Designing a minibinder for a Symploca PIN domain

The target is a PIN domain-containing protein from an unclassified Symploca, and the binder is a helical miniprotein of 64 residues.

Target sequence: MSNKKITAVLDACVLHPAPVRDLFMQVALQRIFRPRWTTRIHEEWIRSVLERKPHLSRERLQRTSSLMNENVIGCLVENYEYHIEKIVLPDPDDRHVVAAAIQSHSDVIVTTNLKDFPRDVLNGYGLSVQHPDEFLLMLRKAYPNEFVMAVSLQRRSLKKPPMNREEFLNTLWRSDLKRVVKSLEDEEF

Starting binder: NDSGYTEKEKAEKLGKALKKAVKDYKKAKTEEAKEDVVDATVDYASEIGVDRAYANKKALALVQ

Predicted structure:
Amino acid sequence: MSNKKITAVLDACVLHPAPVRDLFMQVALQRIFRPRWTTRIHEEWIRSVLERKPHLSRERLQRTSSLMNENVIGCLVENYEYHIEKIVLPDPDDRHVVAAAIQSHSDVIVTTNLKDFPRDVLNGYGLSVQHPDEFLLMLRKAYPNEFVMAVSLQRRSLKKPPMNREEFLNTLWRSDLKRVVKSLEDEEF
Amino acid sequence: NDSGYTEKEKAEKLGKALKKAVKDYKKAKTEEAKEDVVDATVDYASEIGVDRAYANKKALALVQ
Repeated sequence: MSNKKITAVLDACVLHPAPVRDLFMQVALQRIFRPRWTTRIHEEWIRSVLERKPHLSRERLQRTSSLMNENVIGCLVENYEYHIEKIVLPDPDDRHVVAAAIQSHSDVIVTTNLKDFPRDVLNGYGLSVQHPDEFLLMLRKAYPNEFVMAVSLQRRSLKKPPMNREEFLNTLWRSDLKRVVKSLEDEEF
Repeated sequence: NDSGYTEKEKAEKLGKALKKAVKDYKKAKTEEAKEDVVDATVDYASEIGVDRAYANKKALALVQ
């Protein structure tokens, strides 16, 4: 049995919606996978949030990204930029995500934009690509107790307003975590 | 589960993994070595019945 956890770069689109970002953070704090991201990935999801909700505080979102870096040891990938020029993707602006994955020796890129990361190209770098629903479901199957604990901690952390189980699951469903939600329908959390 | 023997084997393997991670960390103190210590500590602690969140906090403090 390997003593290392799967290492995954989380694309900005995964971190943009707060419910998904919070779930990934709770799962990461159970130490069942190793998230990876960059300052550029943080800047991209923060910019995207502010474009849709300009009333939110940039300073608070930046504090959130700093807390993510502080609470998950080893997550921040640096010195990856020199890989970018060698990478060919449908959108050249996504190359930094693959570069981070190469630099960090990651196993998988987690993204909702699967078409932007062709599997044959990523396989050439020893990388796979997964939708967040697929990735999280894999973790639930491998670490069922730890995953359910993460879900419980996330729901119980919501105080403004508090969410009941049904409301919480609906939030995840609307964030395209449909298989994860189905897998949780028989769990108490 | 139905096997105490299997649980004892898991604890022994995780304890060996923790000792190796600590040895590697003392040798180099890289960010990867810190991450390995944290993961190994939490895995071992969880197997012997210690809360993972508590173990994570303790491990982070030791490698900071």

The target's site combines a positively charged patch (K4, K5, R31, R34 and R36), a loop bearing I73, and helical residues including L29, Q30 and M149. All structures and binding effects here are model predictions, and experiments might show otherwise. Each design is made from the best design so far and compared with it. Mutations are always in the binder.

In the starting binder, D36 forms a salt bridge with target R34, and D39 with target R31 and R34. Binder R52 hydrogen-bonds to the backbone of target Q30 and R31 and lies against Q30 and E146. If D36->G/D39->E/R52->I were made, would you expect a stronger or weaker binder? Much weaker, by prediction, with no reliable binding position. Glycine gives up a charge and isoleucine cannot make arginine's side-chain hydrogen bonds, so either may contribute.

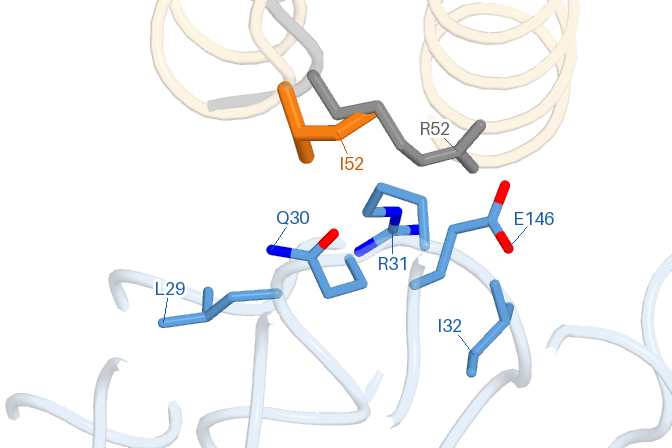
R52->I overlaid on the earlier pose near target Q30, R31 and E146, with the old side chain gray, the new one orange and target residues blue. Throughout, dashed lines are the polar contacts of just the one model drawn; the text goes by what most predictions agree on, which may be fewer bonds.

Binder K8 and E31 have no steady target contact. Does K8->E/E31->K do anything to predicted binding? Yes, it weakens it greatly. The binder shifts, its new K31 hydrogen-bonds to the backbone of target L76, and its E35 loses a salt bridge with target R31. Adding positive charge to the helix facing the target's arginines may be unfavorable.

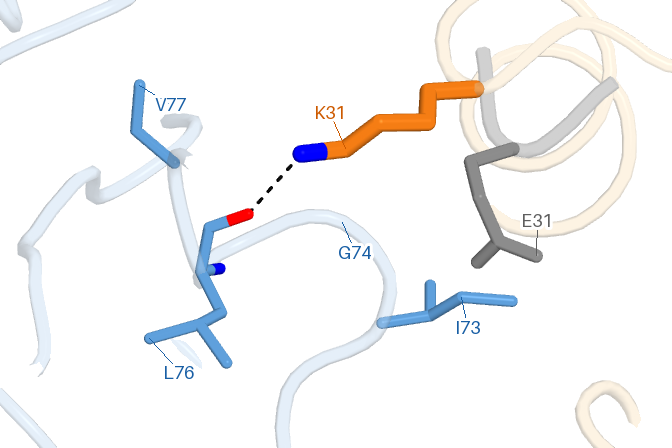
E31->K with target I73, G74, L76 and V77.

Binder D51, in a loop, has no steady contact, while N56, in the third helix, rests against target R31. Is my colleague right that D51->E/N56->Y should bind more poorly? No, it is predicted to bind more strongly, and becomes the best design so far. E51 hydrogen-bonds to target Q30 and touches M149. Y56 nestles among target L29, R31, N71 and I73, hydrogen-bonding to the backbone of the last two. Both larger side chains probably help by reaching farther, though their shares cannot be separated.

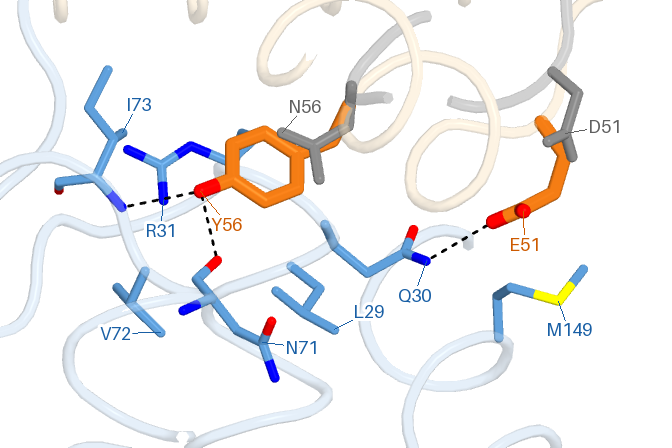
N56->Y/D51->E with target L29, Q30, R31, N71, I73 and M149.

Binder K34 leans on target I73, and E51 now meets target Q30 and M149. Would K34->V/E51->N give a stronger or weaker binder? Far weaker in the model, which finds no convincing complex. Asparagine may be too short to reach Q30, and valine is poorly suited to a helix.

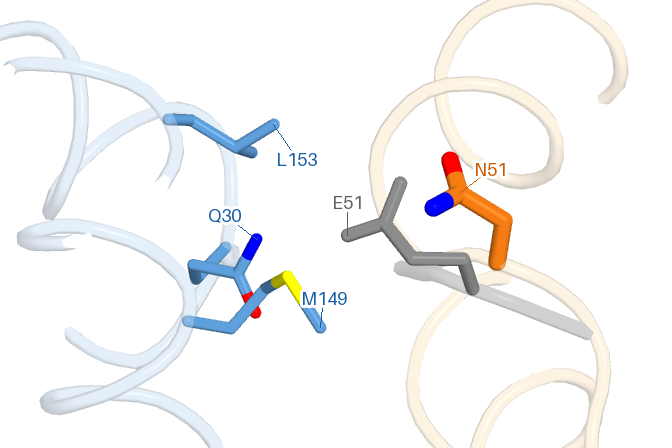
E51->N overlaid on the earlier pose, near target Q30, M149 and L153.

None of binder E7, Y25 and E31 touches the target steadily. Does E7->D/Y25->F/E31->K affect computed binding at all? Yes, it falls sharply, and the placement becomes uncertain. Direct contacts do not explain this, although E31->K has now appeared in two poorer designs.

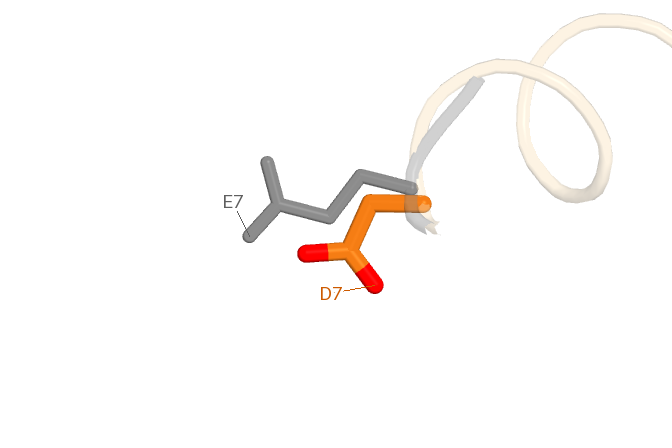
E7->D overlaid on the earlier pose, with no target residue close enough to draw.

Binder A17 only grazes target S2, while E51 contacts target Q30 and M149. Is it true, as my colleague thinks, that A17->L/E51->T should bind more poorly? Yes, predicted binding is much worse, with no dependable arrangement. Threonine lacks glutamate's reach, and a bulky leucine might crowd the binder's own helices.

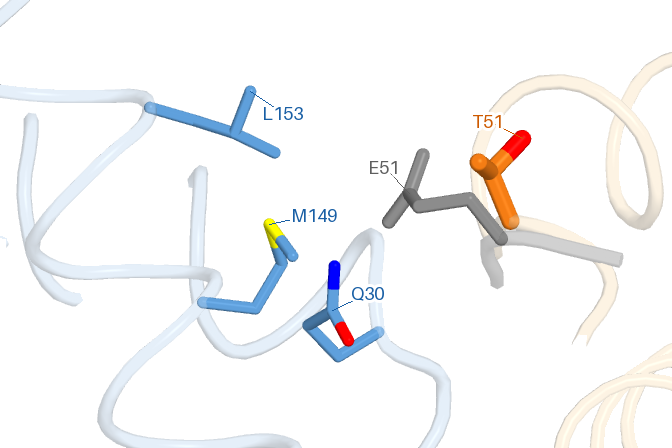
E51->T overlaid on the earlier pose, near target Q30, M149 and L153.

Binder E32 pairs with target K4, E35 pairs with target R31, R34 and R36, and A53 brushes target L29, Q30 and L153. With E32->Y/E35->L/A53->L, would you expect stronger or weaker binding? Much weaker, according to the model, which cannot place the binder with confidence. Removing two acids opposite the positive patch is a likely cause.

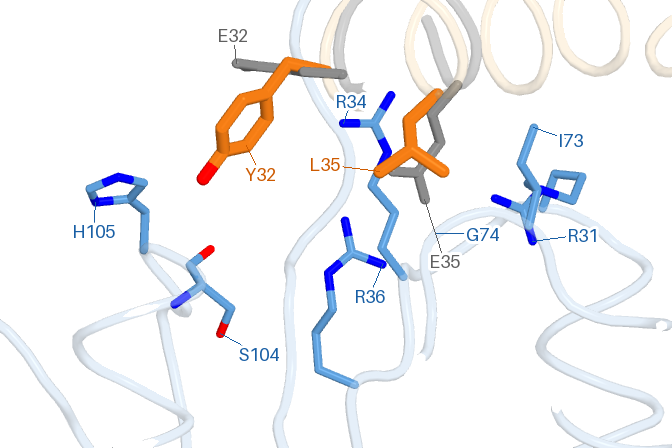
E35->L/E32->Y overlaid on the earlier pose, near target R31, R34, R36 and I73.

Binder K34 touches target I73, R52 bonds to the backbone of target Q30 and R31, and Y56 to that of N71 and I73. Does K34->V/R52->K/Y56->K change predicted binding? Yes, it weakens it severely, leaving no clear binding mode. Lysine probably replaces neither arginine's spread of hydrogen bond donors nor tyrosine's broad ring.

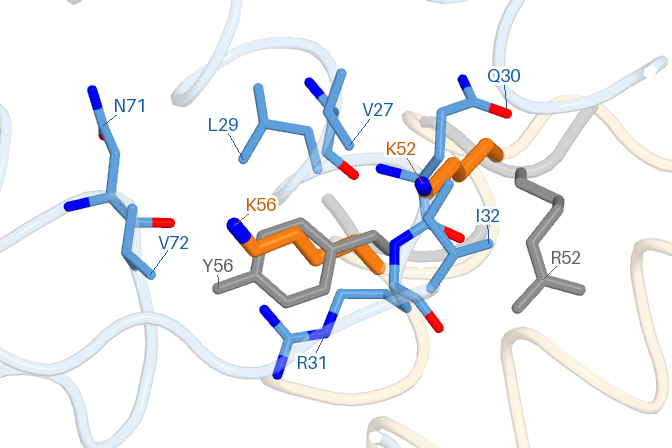
Y56->K/R52->K overlaid on the earlier pose, near target L29, Q30, R31 and N71.

Binder D39 bridges target R31 and R34, R52 holds the backbone at target Q30 and R31, and Q64 skims target E70. My colleague expects D39->F/R52->Y/Q64->V to bind more poorly; do you agree? The prediction does, by a wide margin, and offers no trustworthy complex. The aromatic rings may fit badly where charged groups made salt bridges and hydrogen bonds.

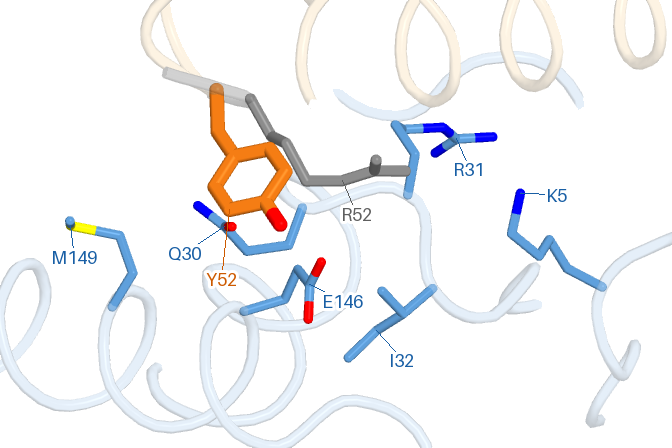
R52->Y overlaid on the earlier pose, near target K5, Q30, R31 and E146.

Binder E32 pairs with target K4, V38 sits against target I73, and E51 reaches target Q30 and M149. Would E32->R/V38->Q/E51->D make a stronger or weaker binder? Far weaker, as computed, with its position unresolved. Arginine would likely repel target K4, glutamine puts a polar group beside I73, and aspartate restores a residue that made no steady contact.

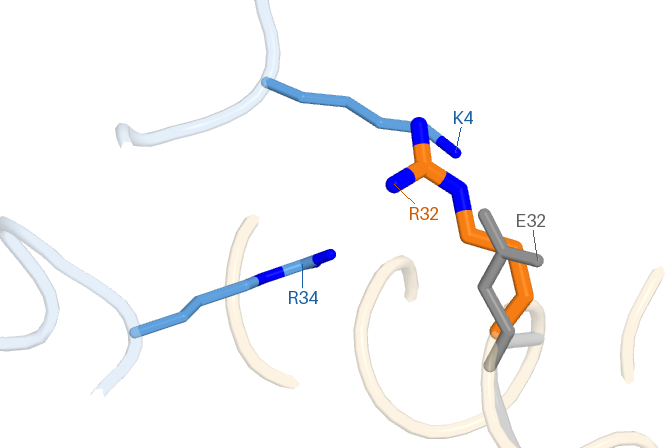
E32->R overlaid on the earlier pose, near target K4 and R34.

Binder E35 engages three target arginines, R52 bonds to target Q30 and R31, and A53 lightly touches target L29. Does E35->D/R52->Y/A53->N do anything to modelled binding? Yes, it drops steeply, and no credible docking emerges. Aspartate keeps the charge but may fall short of the arginines, while tyrosine probably loses R52's hydrogen bonds.

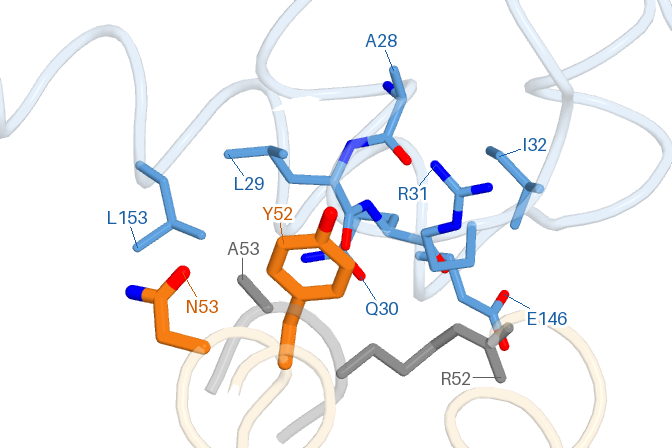
R52->Y/A53->N overlaid on the earlier pose, near target L29, Q30, R31 and E146.

Binder D39 pairs with target R31 and R34, and Y56 lies between target L29, R31 and I73. Is my colleague right to expect poorer binding from D39->V/Y56->K? Yes, it is predicted to be far poorer, with no settled position. Losing an acid and adding a base, both beside target R31, plausibly spoils the charge match.

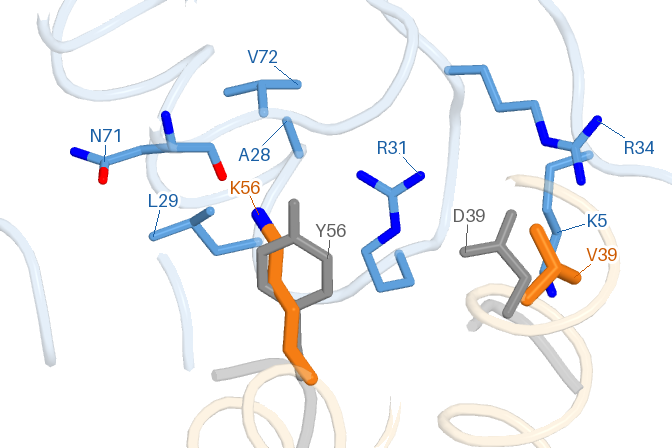
Y56->K/D39->V overlaid on the earlier pose, near target L29, R31, R34 and N71.

Binder K34 and E35 both touch target I73, E35 also pairs with the target's arginines, and E51 bonds to target Q30. If K34->A/E35->V/E51->Y were made, would you expect stronger or weaker binding? Much weaker, says the model, which is unsure where the binder sits. Valine cannot form E35's salt bridges, and tyrosine may not suit the space beside Q30.

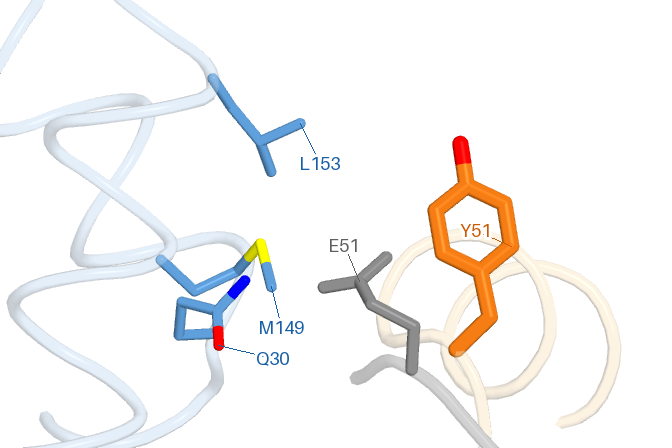
E51->Y overlaid on the earlier pose, near target Q30, M149 and L153.

Binder Y25 and L62 make no steady target contact. Does Y25->F/L62->Q do anything to predicted binding? Not really; it is about neutral, and the mutations are not kept. Neither new residue engages the target. This suggests that Y25->F was not the main problem when it accompanied E7->D/E31->K.

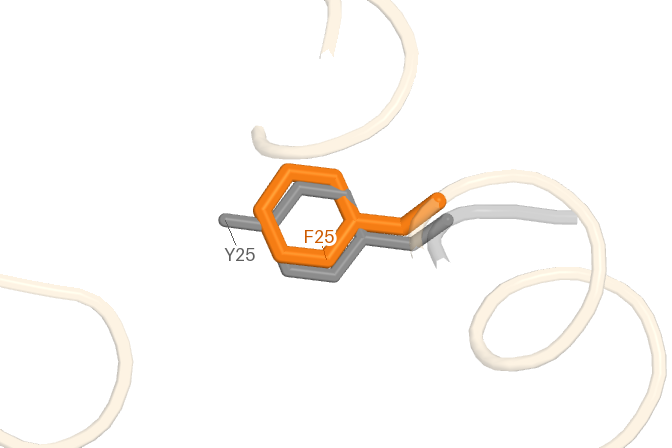
Y25->F, with no target residue close enough to draw.

Binder L14 and V50 have no steady contact, and V38 rests on target I73. Is it true, as my colleague thinks, that L14->F/V38->I/V50->I should bind more poorly? No, predicted binding is stronger, and all three mutations are kept. F14 and I50 make no steady contact, and I38 only brushes I73. Elsewhere, binder Y25 now meets target I73, A53 meets target L29, and Q64 hydrogen-bonds to the backbone of target E70. Binder K34 leaves I73, and E35 loses its bridge to target R31. The larger hydrophobic side chains may adjust the binder's internal packing and so change how it sits.

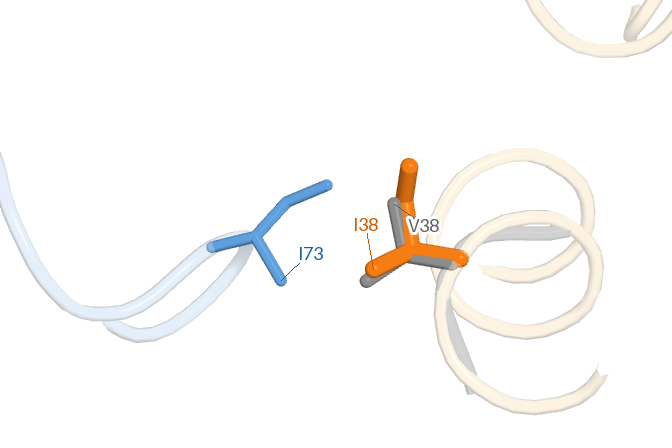
V38->I with target I73.

This design is the best overall. It carries L14->F/V38->I/V50->I/D51->E/N56->Y, has a confidently modelled interface, and is predicted to bind far better than the starting binder.

Final binder: NDSGYTEKEKAEKFGKALKKAVKDYKKAKTEEAKEDVIDATVDYASEIGIERAYAYKKALALVQ

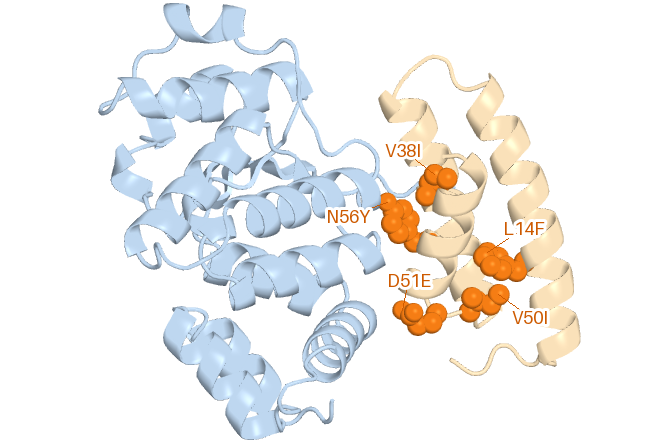
The final complex, with the target pale blue, the binder pale orange and side chains that differ from the start as orange spheres.

The predictions favor an acidic second helix, with binder E32, E35, D36, D39 and D43 facing target K4, K5, R31, R34 and R36. They favor glutamate at 51 to reach target Q30 and M149, arginine at 52 to bond to the target's backbone, and tyrosine at 56 to combine a broad ring with backbone hydrogen bonds. Binder Y25 and L60 help cover target I73, V42 lies against target R31, and a small A53 fits beside target L29. Larger hydrophobic residues at 14, 38 and 50 are favored as a set.

The predictions argue against removing those acids, adding positive charge at 31, 32 or 56, shortening E51 or replacing R52. Since every design changes several positions at once, these preferences are inferred from combinations.